# Side-chain swaps in a minibinder against a ferredoxin-type protein

A phenylalanine in a loop was the landmark of this site, its aromatic ring offering a broad nonpolar surface. It belonged to the target, a 4Fe-4S ferredoxin-type domain-containing protein from Campylobacteraceae. All structures and outcomes here were computed by a predictive model rather than measured.

Target sequence: MLKRFQKTIYPPYFSGKFECLECEAPCVTSCDKNLIKLKENFVYFEPNEFGCDFCKKCAIACQENQKNTLNLDFSAKINAVAKIEITSCLAWNDTMCYNCYEVCKFRAIEYFGVFKPTINENCVGCGECVGACFNEALSLKGVAF

Starting minibinder, 77 residues: MERVLERYRRLKREFREFVKAKKAGTVSQRELAEFMAEVRRFIRDLARAIRTASEDKARKLARRARMSHQLLRILSN

Here is the predicted structure of the unmutated complex.
Amino acid sequence: MLKRFQKTIYPPYFSGKFECLECEAPCVTSCDKNLIKLKENFVYFEPNEFGCDFCKKCAIACQENQKNTLNLDFSAKINAVAKIEITSCLAWNDTMCYNCYEVCKFRAIEYFGVFKPTINENCVGCGECVGACFNEALSLKGVAF
Amino acid sequence: MERVLERYRRLKREFREFVKAKKAGTVSQRELAEFMAEVRRFIRDLARAIRTASEDKARKLARRARMSHQLLRILSN
């Protein structure tokens, strides 16, 4: 897949507009899980061994820095959905595994029988399942803001 | 937390090799037993670290311990 067809994933509480040029990006340092990264003039969300727990620190830090890029008045939902790569998923390949299901707090993961997890509309893009997966079958796909 | 995450990532890489070997019928039972013992040692190390950790660090360590138990469960079948 060519990278230029991927939507950038923004942090929770995103207002839709960036004021990040020459900003010290306190949202980045406020995130205890290091999920927010700064590029030149915008910030973006990238899961790692952890996902977002919606602690609000990034939006609070942005607001205290007199900016509106992240603000608690906006949706906590991240503009992403989890995607399961079937060829890599242990469950889809007949090894019992429920790790992504067990960490998802939003009931976004459903099984057809015991072996076929799928992502439903409850997904909020937090990325917890990405860090839980043993076989790197989970990723986030950016969607339109 | 960085050393814990690095050790966990190594265990995941080795786990994937054992899953492949079991499916191919080429797994060494001695090597598998040694690996499972290593995972159990990691879980014990995490349990000790949890006892003295802050609430936030303890939650992160406990998550790794639960995930490591699942590695053992999968390989036991």

That phenylalanine, Phe134, was flanked by the binder's helices 1 and 3. The same helices reached a second target patch at Glu49 and Phe50. Each mutant was made from the best design so far, the incumbent, and compared with it.

## Mutant 1: Q70T

I'd call Q70T a predicted loser for binding. The binder's Gln70, in helix 3, had hydrogen-bonded to target Glu102 and leaned on Phe134. With threonine, the model could not place the binder confidently. A short side chain that branches near the backbone may have been unable to reach the glutamate.

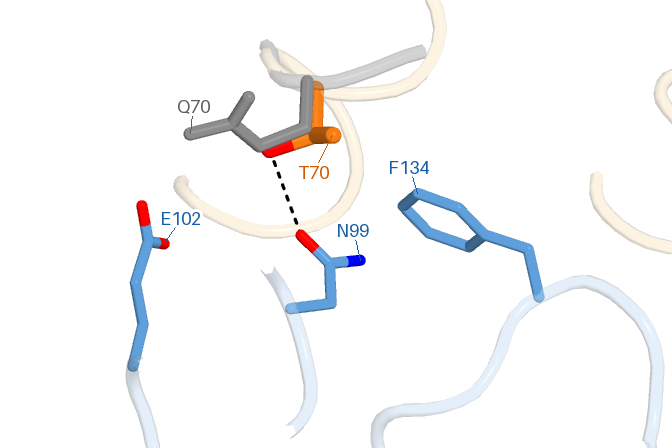
Q70T beside target Asn99, Glu102 and Phe134, with the old side chain gray, the new one orange and target residues blue. In every panel, a dashed line is a polar contact in that particular model; some don't hold up in repeat predictions, and the text doesn't count them.

## Mutant 2: I74V

Per the model, I74V probably lowered affinity. Ile74, in binder helix 3, had rested against target Thr95 and Phe134, and the valine mutant had no reliable bound arrangement. Valine is just one carbon smaller, which suggested that the fit here was sensitive to shape.

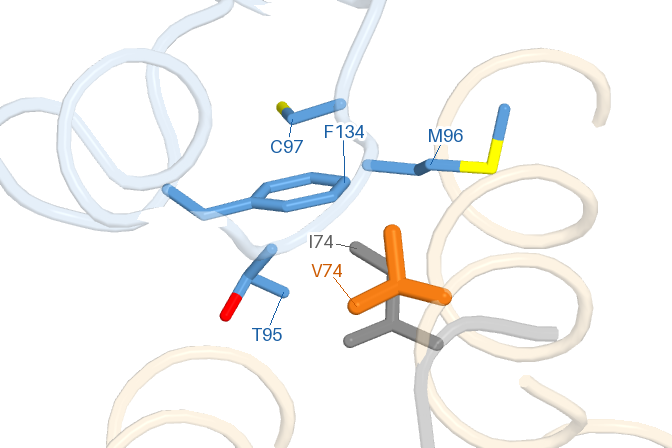
I74V near target Thr95, Cys97 and Phe134.

## Mutant 3: Q70N

In our computational screen, Q70N was predicted to strengthen binding greatly. Binder Asn70 kept glutamine's contacts with target Glu102 and Phe134 and added a hydrogen bond to Asn99. The shorter amide seemed better placed for these polar partners.

Elsewhere, binder Arg73 gained a salt bridge to target Glu102, and binder Lys60 a hydrogen bond to the backbone of target Asp32. Less favorably, binder Asp56 approached that like-charged aspartate, and binder Met67 left target Asn99. Q70N was carried forward.

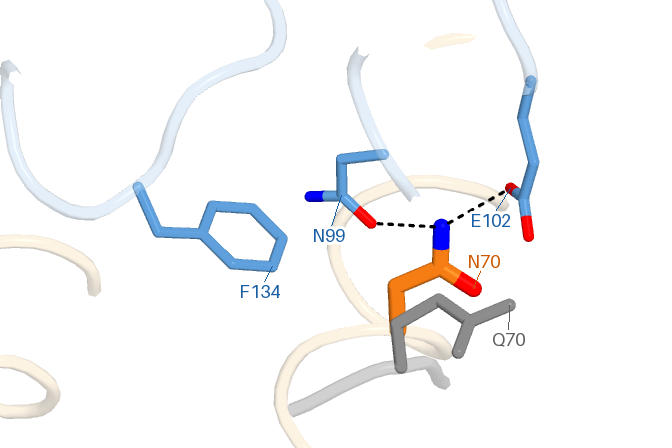
Q70N beside target Asn99, Glu102 and Phe134.

## Mutant 4: R16N

If tested, R16N was expected to come out far behind the incumbent. Arg16, in binder helix 1, had hydrogen-bonded to the backbone of target Phe134, lain along Asn135 and formed a salt bridge with Glu136. Asparagine lacks that reach and charge, but the modelled complex was too uncertain to show whether either loss was responsible.

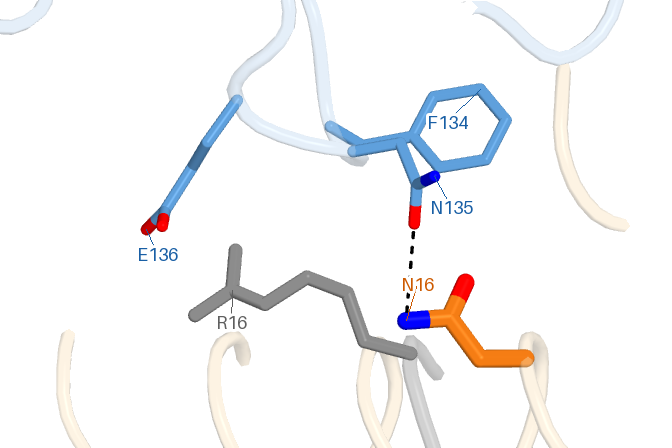
R16N near target Phe134, Asn135 and Glu136.

## Mutant 5: R16H+I74S

Carrying R16H+I74S, the design was predicted to be a much weaker binder than the incumbent. Histidine replaced the arginine paired with target Glu136, while small, polar serine replaced the isoleucine that now lay against target Cys97 and Phe134. No dependable pose emerged, and the blame could not be divided.

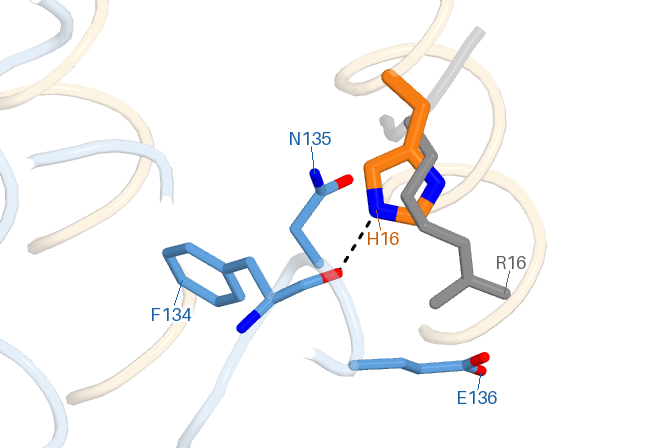
R16H near target Phe134, Asn135 and Glu136.

## Mutant 6: K12F+N70T

According to the prediction, K12F+N70T bound far worse than the incumbent. Lys12, in binder helix 1, had touched target Phe134, and binder Asn70 had hydrogen-bonded to target Asn99 and Glu102. The mutant's placement was uncertain. Threonine's earlier showing made it a suspect, though the bulky phenylalanine could also have contributed.

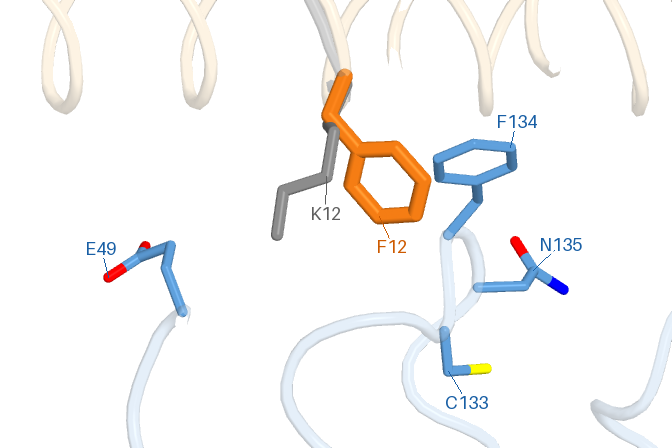
K12F, laid onto the earlier design's pose, near target Glu49 and Phe134.

## Mutant 7: N70M+I74E

I'd call N70M+I74E a heavy loser for predicted binding. Methionine removed the amide that had engaged target Asn99 and Glu102, and glutamate put a charge where isoleucine had covered target Cys97 and Phe134. Either could have been costly, but the model gave no trustworthy complex to inspect.

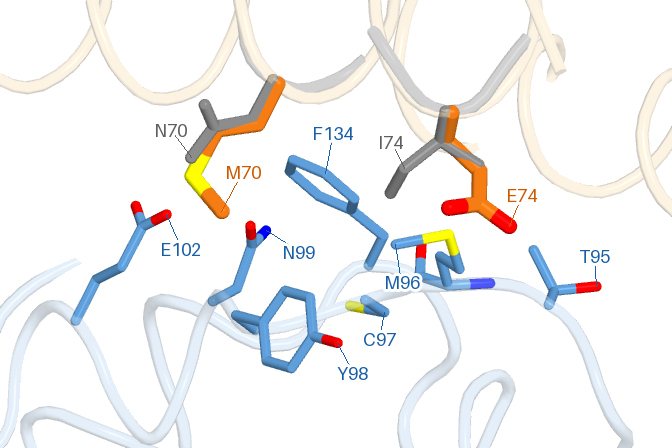
N70M+I74E, laid onto the earlier design's pose, near target Cys97, Asn99, Glu102 and Phe134.

## Mutant 8: K60R

Per the model, K60R probably reduced affinity. Lys60, in binder helix 3, had bonded to the backbone of target Asp32 and touched Phe50. Arginine did the same and added packing against target Asp32 and Lys33, while binder Met67 regained target Asn99. These extra contacts did not explain the loss.

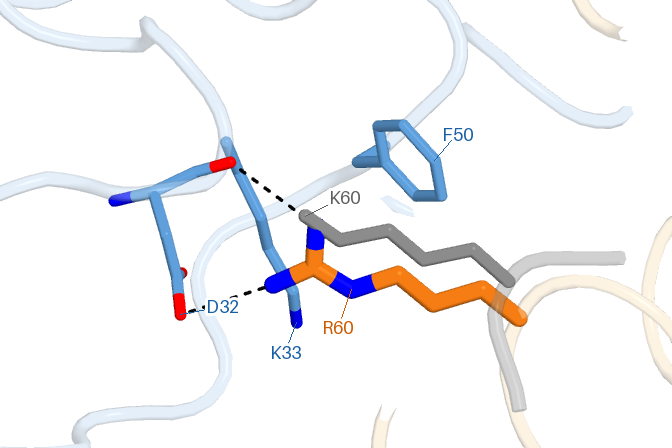
K60R beside target Asp32, Lys33 and Phe50.

## Mutant 9: L71F

In our screen, L71F was predicted to weaken binding. Both side chains met target Phe134 from binder helix 3, and binder Lys60 picked up a contact with target Lys33. Perhaps the rigid ring fitted less comfortably than leucine, although the contacts showed no defect.

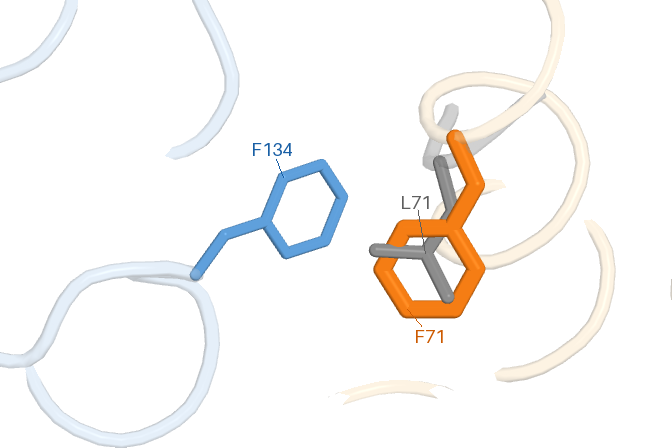
L71F beside target Phe134.

## Mutant 10: R64K

In a test, R64K was expected to fall behind the incumbent. Like Arg64 in binder helix 3, lysine hydrogen-bonded to the backbone of target Glu49, and it also pressed against Glu49 and Phe50. Binder Lys60 and Met67 gained packing too. However, binder Arg63 now lay near target Lys105, and repulsion may have offset those gains.

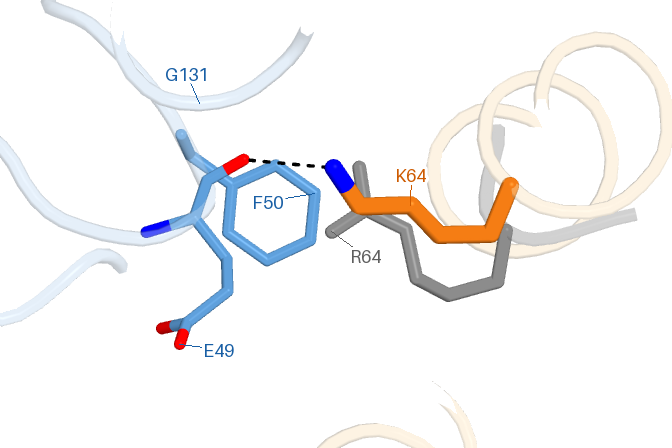
R64K near target Glu49, Phe50 and Gly131.

## Mutant 11: L71M

Carrying L71M, the design was modelled as a much stronger binder than the incumbent. Binder Met71 touched target Phe134, as leucine had, so the contacts alone left the gain unexplained. A flexible, unbranched chain plausibly followed the ring's surface better than leucine or phenylalanine could. L71M joined Q70N in the incumbent.

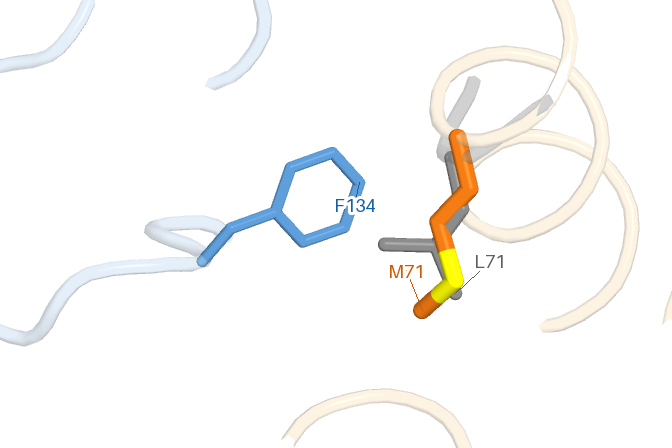
L71M beside target Phe134.

## Mutant 12: R9I

According to the prediction, R9I bound about as well as the incumbent. Arg9, in binder helix 1, had formed a salt bridge with target Glu49, whereas isoleucine found no consistent partner. The binder also lost Leu5's packing and Lys60's backbone bond. Perhaps in compensation, binder Arg64 formed a salt bridge with target Glu49, and binder Arg63 met target Phe50. The swap was not kept.

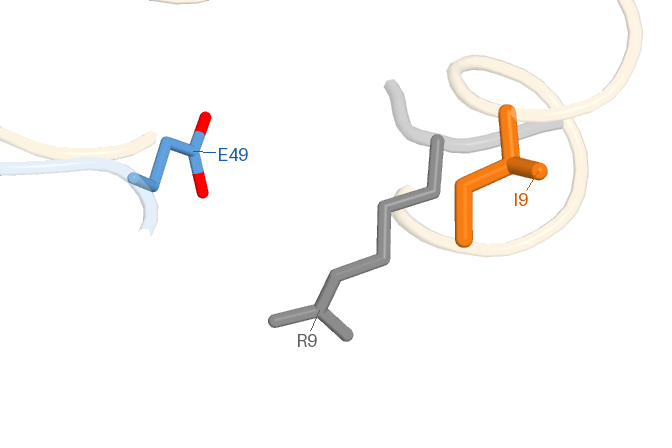
R9I near target Glu49.

## Mutant 13: R16L+I74R

I'd call R16L+I74R a predicted loser by a wide margin. Binder Leu16 touched target Leu90, Phe134 and Asn135 but gave up arginine's polar bonds. Binder Arg74 bonded to the backbone of target Met96 in place of isoleucine's contacts with Cys97 and Phe134. The binder's Met67 also left that ring, and its Arg73 lost the salt bridge to target Glu102. Disturbed packing around the ring may have mattered, but neither swap was isolated.

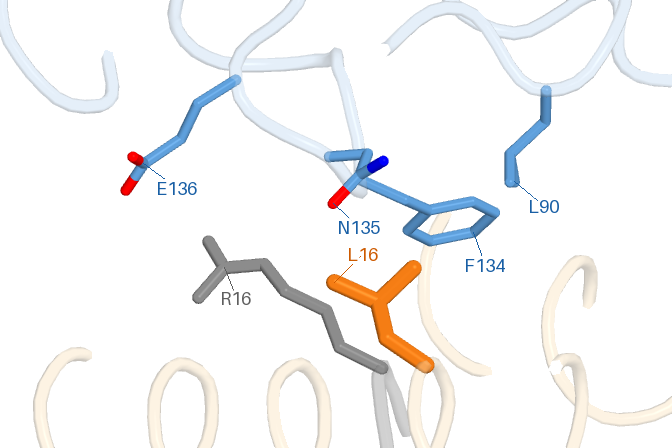
R16L near target Leu90, Phe134, Asn135 and Glu136.

## Mutant 14: N70R+R73K

Per the model, N70R+R73K probably cut affinity sharply. In binder helix 3, Arg70 took over the salt bridge to target Glu102, which Lys73 only grazed, and asparagine's hydrogen bond to target Asn99 disappeared. Binder Arg63 gained contacts, while binder Leu5 and Arg9 let go of the target's Glu49 patch. Together, the swaps may have shifted how the helices sat.

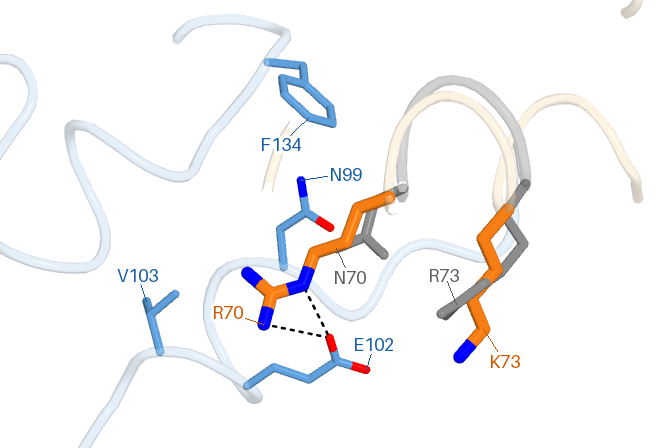
N70R+R73K near target Asn99, Glu102, Val103 and Phe134.

## Mutant 15: R9Y+N70F

In our screen, R9Y+N70F was predicted to weaken binding severely. Aromatic rings replaced the charge facing target Glu49 and the amide facing target Asn99 and Glu102, and the binder found no convincing position. Since binder Arg9 had been dispensable in R9I, N70F seemed the likelier cause, though tyrosine was never tried alone.

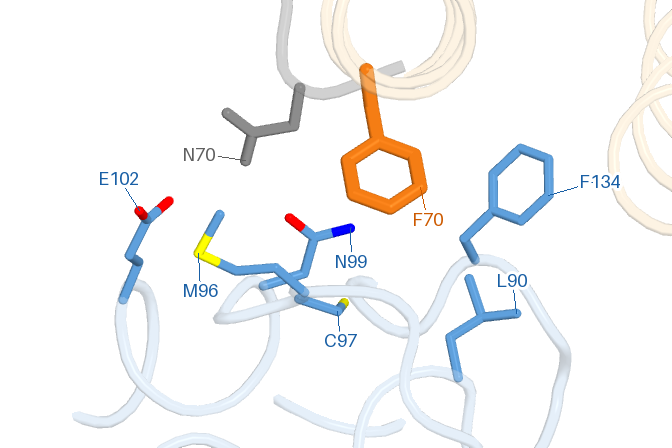
N70F near target Asn99, Glu102 and Phe134.

## Mutant 16: K60M+R64L

If tested, K60M+R64L was expected to come out ahead of the incumbent. The old side chains had hydrogen-bonded to the target backbone at Asp32 and Glu49. Now binder Met60 lay against target Lys33 and Phe50, and binder Leu64 against the same ring. The binder's Met1 also reached target Phe50, and its Tyr8 and Arg9 settled against target Glu49. Nonpolar cover for the ring apparently outweighed the lost bonds. Both swaps were carried forward.

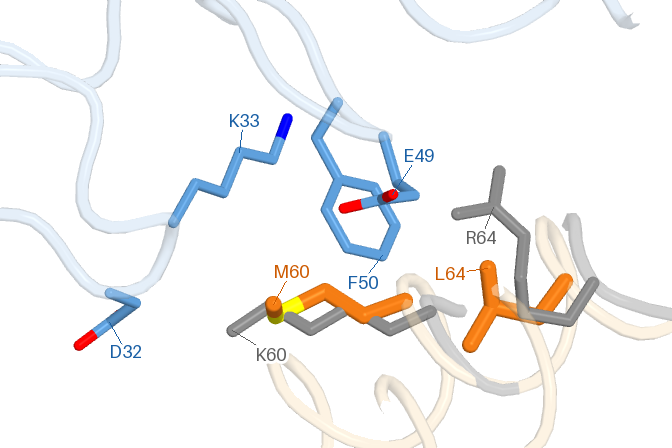
K60M+R64L beside target Asp32, Lys33, Glu49 and Phe50.

## Mutant 17: R16V

Carrying R16V, the design was predicted to bind much as the incumbent did. Binder Val16 still touched target Asn135 but lost arginine's packing and backbone bond at Phe134. In this incumbent, arginine already lacked its salt bridge to target Glu136, which may explain why replacing it cost less than in R16N. Valine might also simply have suited the spot better than asparagine. Arginine was retained.

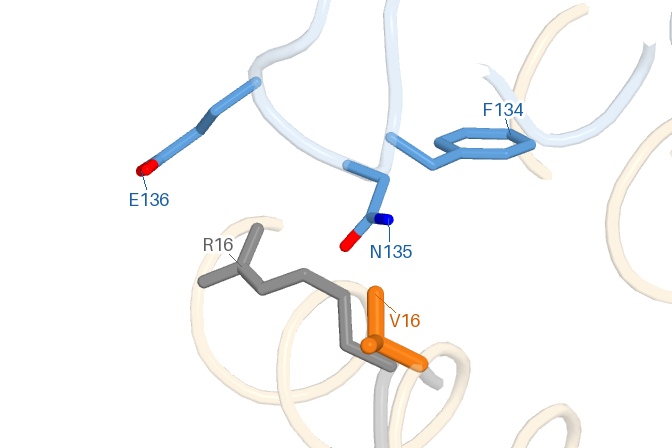
R16V near target Phe134, Asn135 and Glu136.

## Mutant 18: M60W+I74M

According to the prediction, M60W+I74M bound worse than the incumbent. Binder Trp60 kept target Lys33 and Phe50 as partners and added Asp32, while binder Met74 touched target Cys97 and Phe134 as isoleucine had. The contacts revealed neither the reason for the loss nor which swap caused it.

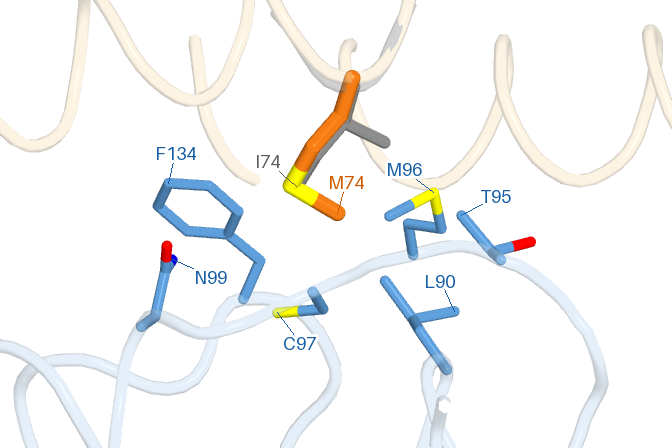
I74M near target Thr95, Cys97 and Phe134.

## Mutant 19: M60K

I'd call M60K about neutral for predicted binding. The restored binder lysine kept target Phe50 and traded contact with Lys33 for a hydrogen bond to the Asp32 backbone. Because binder Leu64 remained, this reversal pointed to R64L as the main source of the gain from K60M+R64L. Methionine stayed.

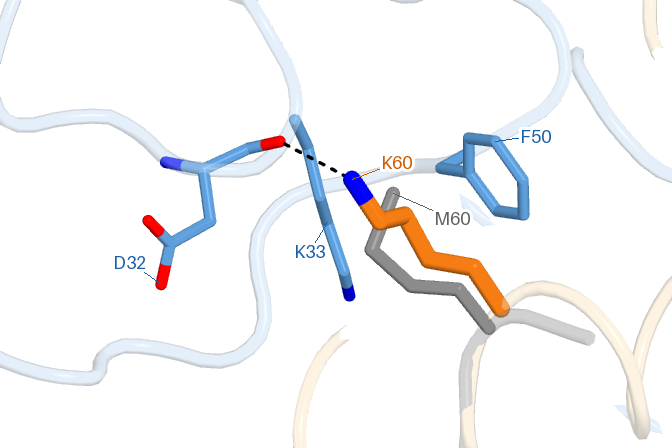
M60K beside target Asp32, Lys33 and Phe50.

## The final design

The best design overall was mutant 16, carrying K60M+R64L+Q70N+L71M. It was predicted to bind far better than the start, with a confidently modelled interface.

Final sequence: MERVLERYRRLKREFREFVKAKKAGTVSQRELAEFMAEVRRFIRDLARAIRTASEDKARMLARLARMSHNMLRILSN

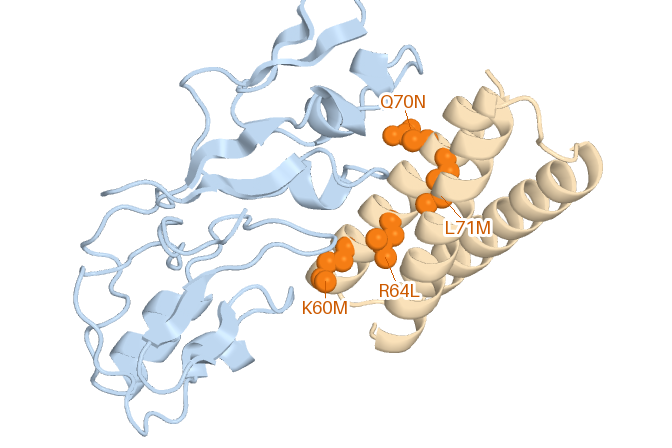
The final complex, with the target pale blue, the binder pale orange and the side chains of K60M+R64L+Q70N+L71M as orange spheres.

## What this target wanted from a binder

The predictions favored well-fitted nonpolar cover around target Phe134, supplied by binder Phe15, Met67, Met71 and Ile74. At binder position 71, flexible methionine beat both leucine and phenylalanine. At 74, isoleucine beat valine, and every paired swap that replaced it also lost ground.

Facing target Asn99 and Glu102, the predictions favored a short amide, asparagine, at binder position 70, with Arg73 supplying a salt bridge alongside. Facing target Phe50, they favored leucine over a positive charge at binder position 64, while position 60 accepted methionine or lysine.

In binder helix 1, Ile9 and Val16 were each tolerated in the design where they were tried, although Asn16 was strongly disfavored. The other binder residues to avoid, on the evidence of single swaps, were Arg60, Lys64, Thr70, Phe71 and Val74. Several of these added contacts and still lowered predicted binding, so a side chain's fit appeared to matter more than how much of the target it touched.